# Side-chain replacements in a nanobody against a DUF3828 protein

The target is a DUF3828 domain-containing protein from Enterobacteriaceae.

Target sequence: MAGHSDPIERAVKFNSWYVNQINKDIFPITDGNEIDKYVTASTMKKLRHAQDPRYADEEFYEADIFLKAQYVGDDWPQNVTAIAGDTDPVCVNVYIAFGKKKDHIVIDCMVKEDNLWKVQSVSAVEFSRNLTIPN

Starting nanobody sequence: QVQLQESGGGLVQPGGSLRLSCAASGLFLFFSDASWYRQAPGKERELVATTSRSGRSTQYADSVKGRFTISRDNAKNTVSLQMNSLKPEDTAVYYCNLNFDYLGRRGDYWGQGTQVTVSS

The predicted pose of the binder on its target:
């Protein structure tokens, strides 16, 4: 980390924080603004726009946008691990595993915004199509 | 299409136990508070138990506290009601209810109900 915050550390921190918020019945997209520390402004604008009742029927979500899951595993809050990474022209991609078994994996597209690494989008490997944040 | 399918109702003697199950399709429990309601003949529908989206917060009607336990399995998309020490006054049609709220999509969904009869 030659003078910059580590995108791997930021991705782990975000996912650990996010899953623990959900586990407390706090849903960061709707509950406050702390998620703005971790997720890009453009992505949060899209997600907050989708919360407007006038646009509620435009998209059906199959899973939580960031966890790419329909549940939180019992051991996920204490077991968030970066297991791999690669880089493309747009993102530093960080592969995040949840649970001791590391059998639920998401890919965080990390970009730099205001000198901080933030999540631009999340993809899943196993259960959903390779979708960016809807709308 | 959202569908809720209750099961596990039936006839049981006083003091017995039943476990109700509600299977959801077309939406995920992870995004919903889940509740069980019941309605006896000639009475208004009443809340029996509710559980938050994470399952960590639960509430019960006073008449069932200590005897009934609501639980959810978000991985299997089911919510359950374990009913122990059943009494004749627990006789009712039991309804599963999901109050869904995620990213602007909101809905209030009901199953068709399952009959529980407690009789000697």
């Amino acid at each position: 980390m030659a003078g910059h915050s580590d995108p791997i550390e930021r991705a782990v921190k975000f996912n650990s924080w996010y899953v623990n918020q959900i586990n407390k019945d706090i849903f960061p997209i709707t509950d406050g603004n702390e998620i703005d520390k971790y997720v890009t402004a453009s992505t949060m604008k899209k997600l907050r726009h989708a919360q407007d009742p006038r646009y509620a029927d435009e998209e059906f979500y199959e899973a939580d946008i960031f966890l790419k899951a329909q549940y939180v595993g019992d051991d996920w809050p204490q077991n968030v691990t970066a297991i791999a990474g690669d880089t493309d022209p747009v993102c530093v991609n960080v592969y995040i595993a949840f649970g001791k078994k590391k059998d639920h994996i998401v890919i965080d597209c990390m970009v730099k915004e205001d000198n901080l690494w933030k999540v631009q989008s999340v993809s899943a490997v196993e259960f959903s199509r390779n979708l960016t944040i809807p709308n | 299409q959202v569908q809720l399918q209750e099961s596990g109702g039936g006839l049981v003697q006083p003091g017995g136990s039943l476990r109700l199950s509600c299977a959801a399709s077309g939406l995920f429990l992870f995004f919903s508070d889940a509740s069980w309601y019941r309605q006896a003949p000639g009475k208004e529908r009443e809340l029996v138990a509710t559980t938050s989206r994470s399952g960590r917060s639960t509430q019960y009607a006073d008449s069932v506290k200590g005897r009934f336990t609501i639980s959810r399995d978000n991985a299997k998309n089911t919510v359950s009601l374990q009913m122990n020490s059943l009494k004749p006054e627990d006789t009712a049609v039991y309804y599963c209810n999901l109050n869904f709220d995620y990213l602007g999509r909101r809905g209030d969904y009901w199953g068709q109900g399952t009959q529980v009869t407690v009789s000697s």

All structures and outcomes here are computed rather than measured, and real binding may differ.

## Phe28 to His

One replacement is made in the binder, Phe28 to His, and the predicted outcome for binding is an improvement. In CDR1, Phe28 rests against target Glu62 and Gln70. Histidine keeps both contacts, and its polar ring adds a hydrogen bond to Gln70, which may explain the gain. This design becomes the parent, the basis for further replacements.

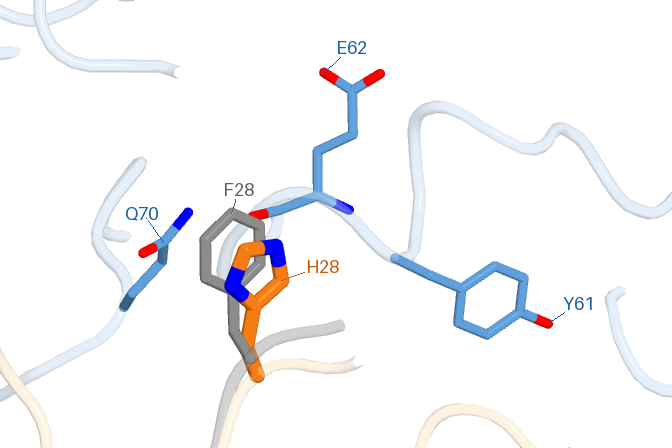
Phe28 to His, with the old side chain gray, the new one orange, and target Tyr61, Glu62 and Gln70 blue. The close-ups each come from a single predicted structure, whose polar contacts are dashed; a bond that most other predictions lack is treated as absent in the text.

## Tyr102 to Trp and Gly104 to Thr

Together, Tyr102 to Trp and Gly104 to Thr are expected to impair binding severely. In CDR3, Tyr102 lies against target Tyr61 and hydrogen-bonds to target Asp64 and the Ile65 backbone, while Gly104 grazes target Gln51. The variant cannot be placed reliably. Tryptophan lacks the hydroxyl and threonine restricts a flexible backbone, so either could be responsible.

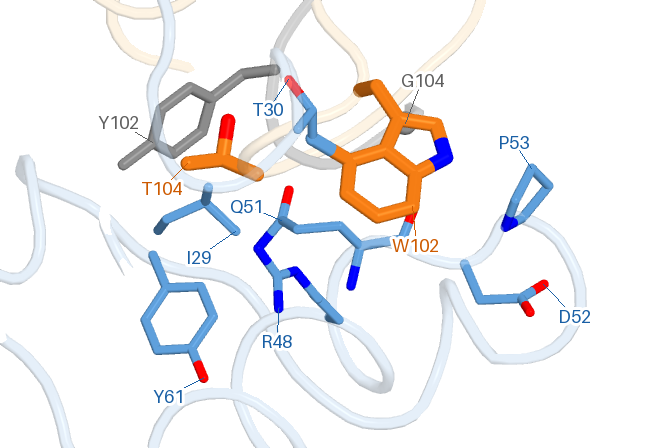
Tyr102 to Trp and Gly104 to Thr, with target residues including Ile29, Gln51 and Tyr61.

## Phe30 to Leu and Ser54 to Thr

With Phe30 to Leu and Ser54 to Thr, the complex is predicted to form far less readily. The parent's Phe30 touches target Ile22, Asp64, Gln70, Tyr71 and Val72, and its Ser54, in CDR2, hydrogen-bonds to target Asn23 and Asp25. No dependable arrangement emerges afterward. Leucine may underfill the patch, and threonine's extra methyl may disturb the bonds.

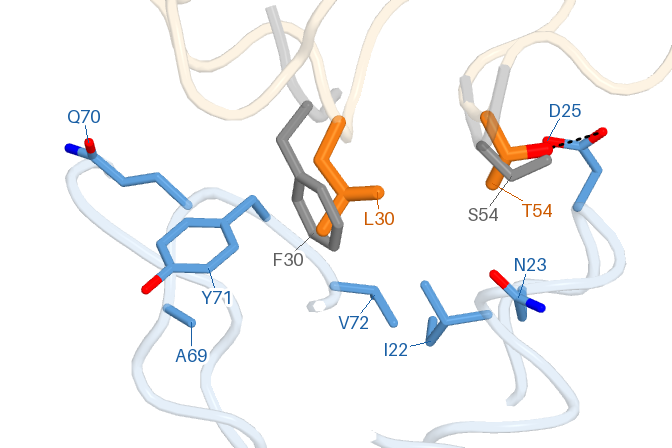
Phe30 to Leu and Ser54 to Thr, with target residues including Ile22, Asn23, Asp25 and Tyr71.

## Phe31 to Tyr

It would seem that Phe31 to Tyr leaves predicted affinity lower. This CDR1 ring sits against target Tyr61, Ala63 and Asp64. An added hydroxyl needs room and a polar partner, which these surroundings may not offer, but the new complex is too uncertain to tell.

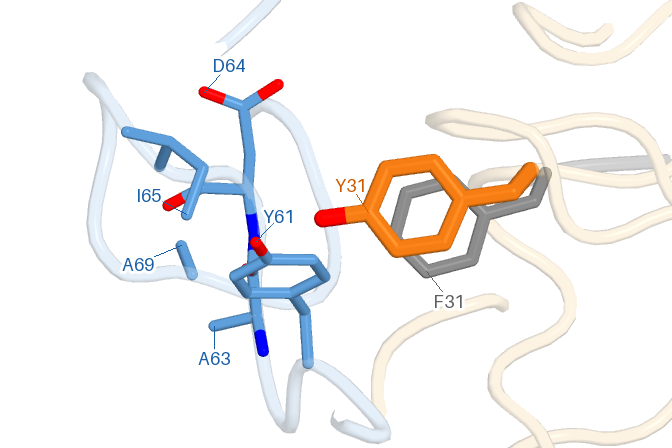
Phe31 to Tyr, with target residues including Tyr61, Ala63 and Asp64.

## His28 to Phe and Ser54 to Thr

Much weaker binding is computed for His28 to Phe with Ser54 to Thr. Phenylalanine cannot make histidine's hydrogen bond to target Gln70, and threonine alters a residue bonded to target Asp25. The new contacts are unresolved, although a second large decline involving Thr54 casts suspicion on it.

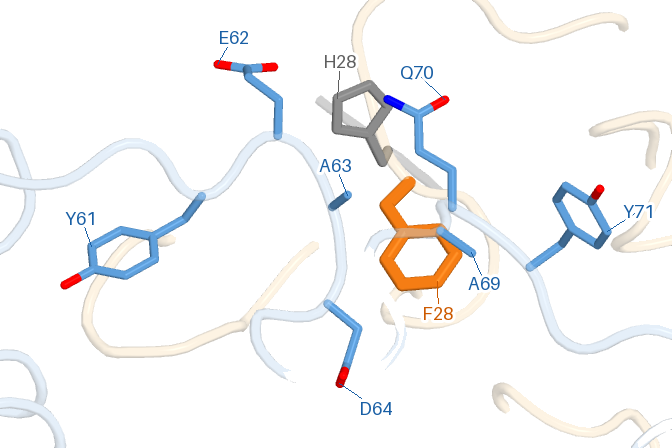
His28 to Phe, with target residues including Glu62 and Gln70.

## Ser52 to Asp and Arg105 to Lys

Ser52 to Asp with Arg105 to Lys is predicted to strongly disfavor complex formation. Binder Ser52, in CDR2, hydrogen-bonds to target Asp25, and Arg105, in CDR3, leans on target Tyr61. Repulsion between the two aspartates is plausible, but there is no trustworthy structure, and lysine may contribute too.

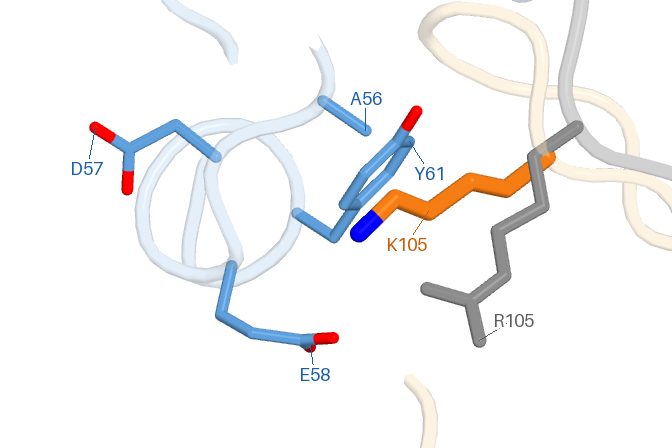
Arg105 to Lys, overlaid on the parent's pose, with target Ala56, Asp57, Glu58 and Tyr61.

## Phe30 to Leu

The binder receives Phe30 to Leu alone, and the predicted outcome is a decline. Its placement is uncertain, but leucine may cover less of the target surface around Ile22 and Tyr71 than the ring does. The drop is milder than when Thr54 accompanies it, suggesting that threonine carries its own cost.

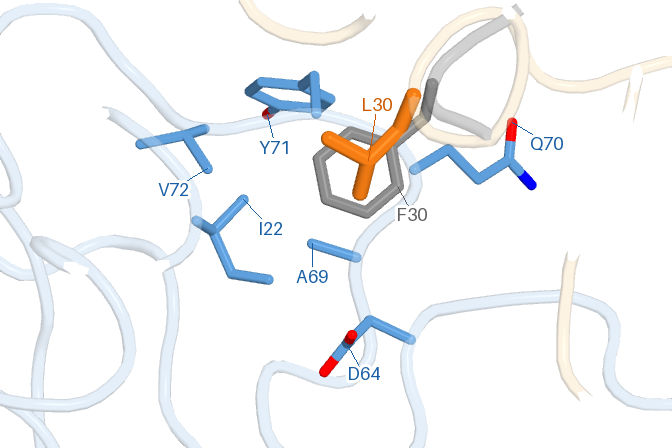
Phe30 to Leu, with target residues including Ile22, Gln70, Tyr71 and Val72.

## Ser52 to Pro

Ser52 to Pro is expected to impair binding greatly. Proline removes the hydroxyl that can bond to target Asp25 and also constrains the CDR2 backbone. Either effect could explain why no convincing complex appears. The parent still carries only the His28 replacement.

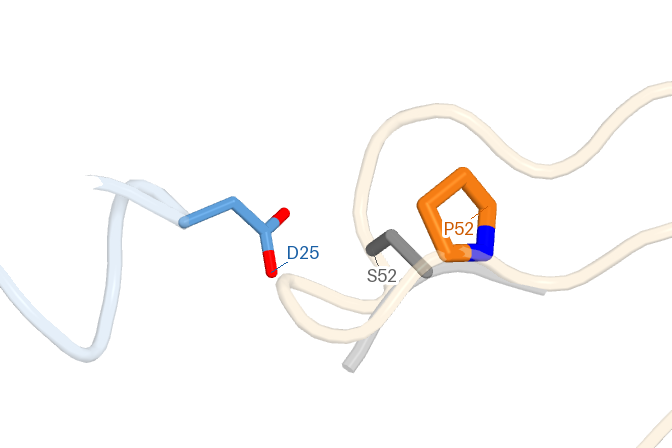
Ser52 to Pro, overlaid on the parent's pose, with target Asp25.

## His28 to Trp and Arg56 to His

With His28 to Trp and Arg56 to His, the complex is predicted to form more readily. Trp28 still meets target Glu62 and Gln70, and His56, in CDR2, still meets target Asn23. Yet the hydrogen bonds to Gln70 and Asn23 disappear, and binder Leu103 loses target Tyr61. These contacts do not explain the gain, though they suggest that the Gln70 bond is dispensable. Both replacements pass into the parent.

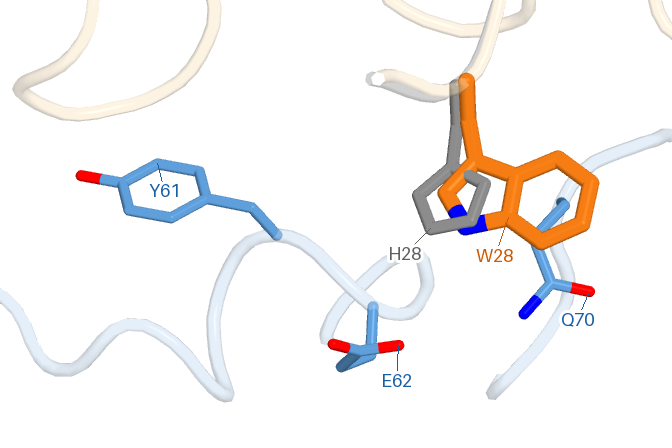
His28 to Trp, with target Tyr61, Glu62 and Gln70.

## Phe30 to Leu and Phe31 to Tyr

It would seem that Phe30 to Leu with Phe31 to Tyr leaves predicted affinity higher. Leu30 keeps target Gln70 and Tyr71 but gives up Ile22 and Val72. Tyr31 trades target Tyr61 and Ala63 for Ile22 and Phe27, and gains a hydrogen bond to Asp64. Binder Trp28 also reaches target Ala63 and Asp64.

Recall that each replacement alone sets the earlier parent back. Perhaps the smaller leucine makes room for tyrosine to approach target Ile22 and satisfy its hydroxyl. The binder now also has Trp28 and His56, however, and these may matter. This design becomes the parent.

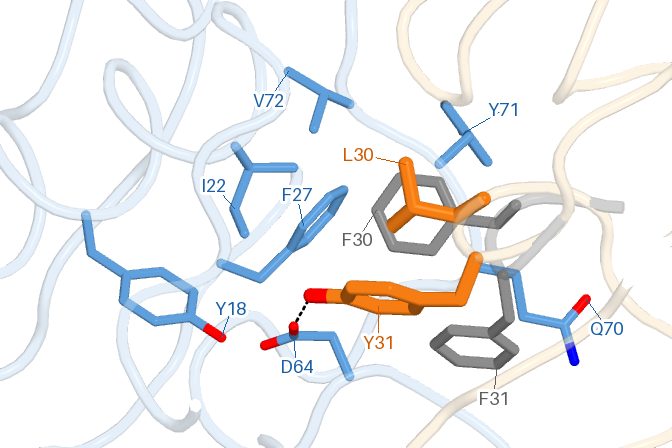
Phe30 to Leu and Phe31 to Tyr, with target residues including Ile22, Phe27, Asp64 and Tyr71.

## Arg53 to His and Arg105 to Tyr

Tighter binding is computed for Arg53 to His with Arg105 to Tyr. In CDR2, His53 keeps the hydrogen bond from its backbone to target Asp25 but loses arginine's contact with target Phe27. Where Arg105 only brushes target Ala56 and Phe60, Tyr105 settles against Glu59 and Phe60. Binder Leu27 and Trp28 also close on Phe60, and Leu30 gains target Ile22.

Enclosing the greasy Phe60 ring is a plausible source of the gain, although neither replacement is tested alone. Both are carried forward.

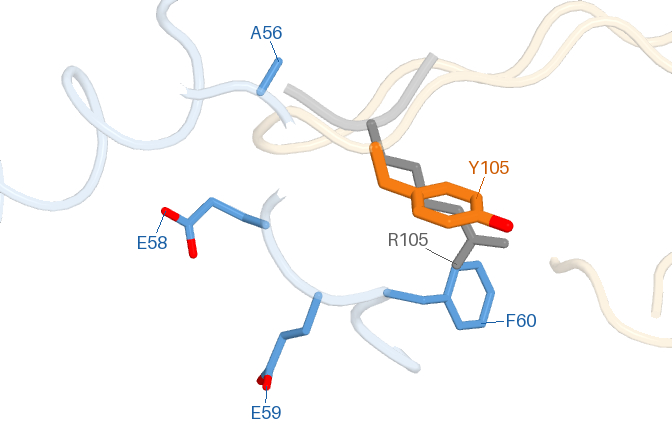
Arg105 to Tyr, with target Ala56, Glu58, Glu59 and Phe60.

## Tyr31 to Leu and Ser52 to Tyr

Tyr31 to Leu with Ser52 to Tyr is predicted to heavily disfavor complex formation. Leucine cannot reproduce Tyr31's hydrogen bond to target Asp64, and a bulky ring may not fit where serine bonds to target Asp25. Both explanations are tentative, since the variant has no reliable placement.

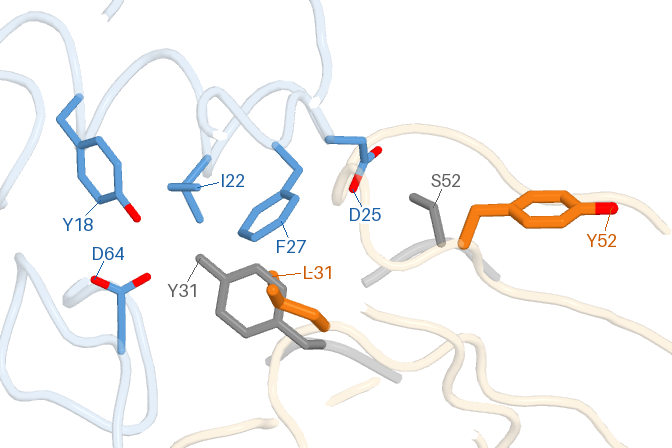
Tyr31 to Leu and Ser52 to Tyr, overlaid on the parent's pose, with target residues including Asp25, Phe27 and Asp64.

## Trp28 to Phe and Tyr105 to Asn

Two replacements are made, Trp28 to Phe and Tyr105 to Asn, and predicted binding declines. Phe28 retains target Glu62, Ala63 and Gln70 but loses Phe60, Asp64 and tryptophan's hydrogen bond to the Tyr61 backbone. Asn105 still touches target Phe60 and bonds to the backbones of Glu59 and Tyr61. Meanwhile, binder Leu27 and Phe100 lose target Phe60, and Leu103 loses target Leu47. The new hydrogen bonds apparently do not repay the lost packing.

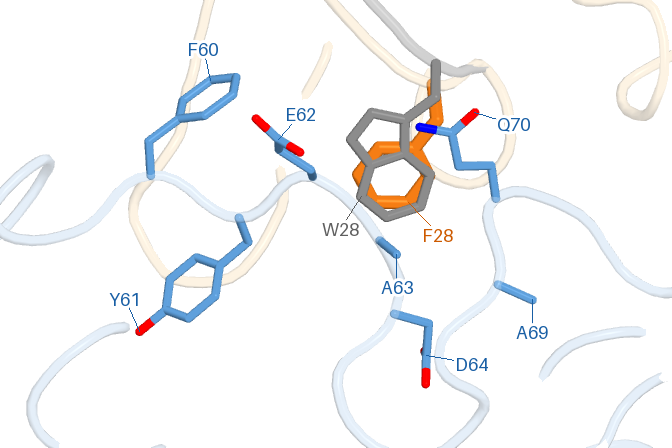
Trp28 to Phe, with target residues including Phe60, Tyr61, Glu62 and Asp64.

## Ser52 to Tyr and Tyr105 to Ile

Ser52 to Tyr with Tyr105 to Ile is expected to impair binding sharply. Tyr52 merely skims target Asp25, and the hydrogen bonds to it from binder positions 52 and 53 both vanish. Ile105 keeps target Phe60 but not Glu59, while binder Leu27 and Trp28 lose Phe60. Two patches deteriorate at once, so either may account for the decline.

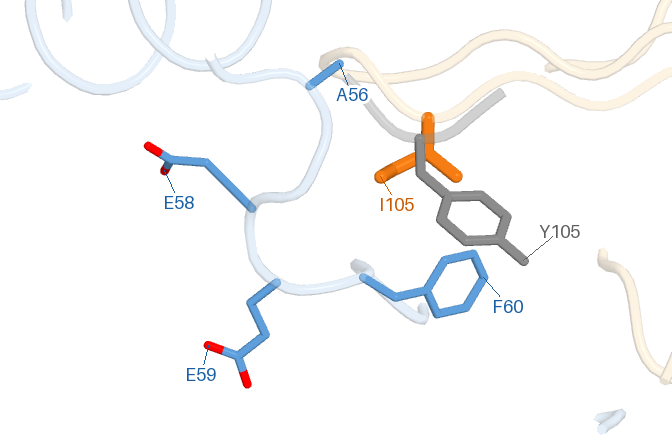
Tyr105 to Ile, with target Ala56, Glu58, Glu59 and Phe60.

## Trp28 to Met and Gly104 to Met

With Trp28 to Met and Gly104 to Met, the modelled complex forms far less readily. The parent's Trp28 spans the target loop from Phe60 to Asp64, and its Gly104 makes a backbone-to-backbone hydrogen bond with target Ala50. The new geometry is unclear. Flexible methionine may be a poor substitute for the broad ring, and a side chain at 104 may obstruct the close backbone approach.

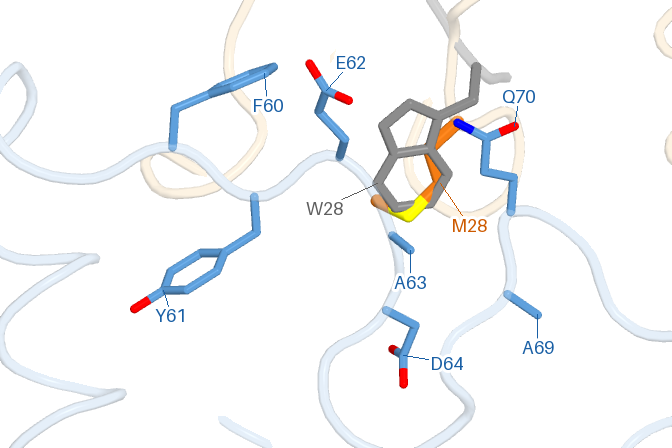
Trp28 to Met, with target residues including Phe60, Glu62, Asp64 and Gln70.

## Tyr31 to Val and Ser54 to Tyr

It would seem that Tyr31 to Val with Ser54 to Tyr leaves predicted affinity much lower. No credible binding mode is found. Valine is probably too short to bridge target Ile22, Phe27 and Asp64 as Tyr31 does, while Tyr54 may crowd serine's place beside target Asn23 and Asp25.

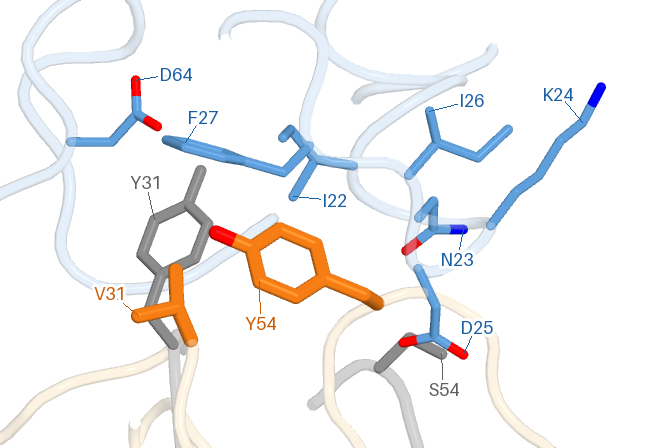
Tyr31 to Val and Ser54 to Tyr, overlaid on the parent's pose, with target residues including Ile22, Asn23, Asp25 and Asp64.

## Tyr31 to Leu and Ser52 to Thr

Tyr31 to Leu with Ser52 to Thr is predicted to strongly disfavor complex formation. Threonine keeps a hydroxyl that could serve target Asp25, whereas leucine has none for target Asp64. Losing Tyr31 may be enough, but the contacts cannot be established, and threonine's branching could also hurt.

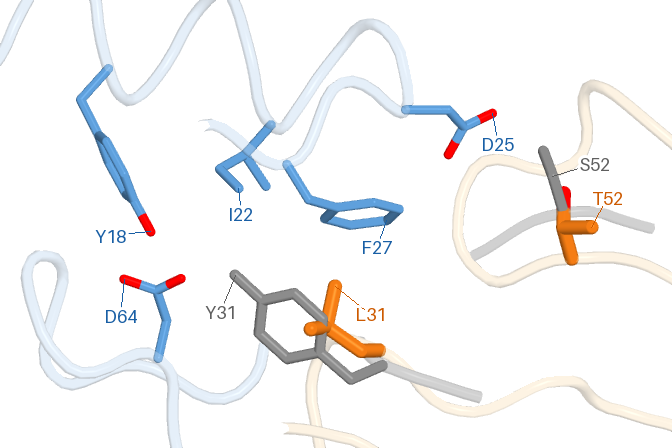
Tyr31 to Leu and Ser52 to Thr, with target residues including Ile22, Asp25, Phe27 and Asp64.

## What this target wants from a binder

The best design is the parent formed by Arg53 to His and Arg105 to Tyr, which also carries Trp28, Leu30, Tyr31 and His56. It is predicted to bind far better than the starting nanobody, with a confidently modelled interface.

Final sequence: QVQLQESGGGLVQPGGSLRLSCAASGLWLLYSDASWYRQAPGKERELVATTSHSGHSTQYADSVKGRFTISRDNAKNTVSLQMNSLKPEDTAVYYCNLNFDYLGYRGDYWGQGTQVTVSS

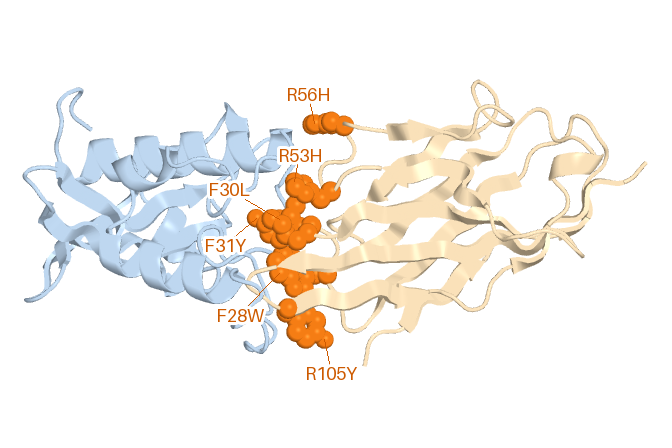
The whole final complex, with the target pale blue, the binder pale orange, and side chains that differ from the start as orange spheres.

In CDR1, the predictions favor a broad aromatic residue, Trp28, along the target loop from Phe60 to Asp64. They also favor Tyr31, which meets target Ile22 and Phe27 and bonds to Asp64, beside the smaller, hydrophobic Leu30. That pair succeeds together in a binder with Trp28 and His56, though each fails alone earlier.

In CDR2, they favor small hydroxyl side chains, Ser52 and Ser54, around target Asp25, with histidines accepted at 53 and 56. In CDR3, they favor aromatic Tyr105, which joins binder Leu27, Trp28 and Phe100 around target Phe60. Binder Tyr102 and Leu103 contact target Tyr61 and Ile65, while Gly104 bonds to the backbone of target Ala50.

The predictions argue against adding bulk, branching, negative charge or proline at the serines, putting aliphatic residues at 31, shrinking Trp28 or Tyr105, and enlarging Tyr102 or Gly104. Most of these warnings come from paired replacements, so the share belonging to each position remains uncertain.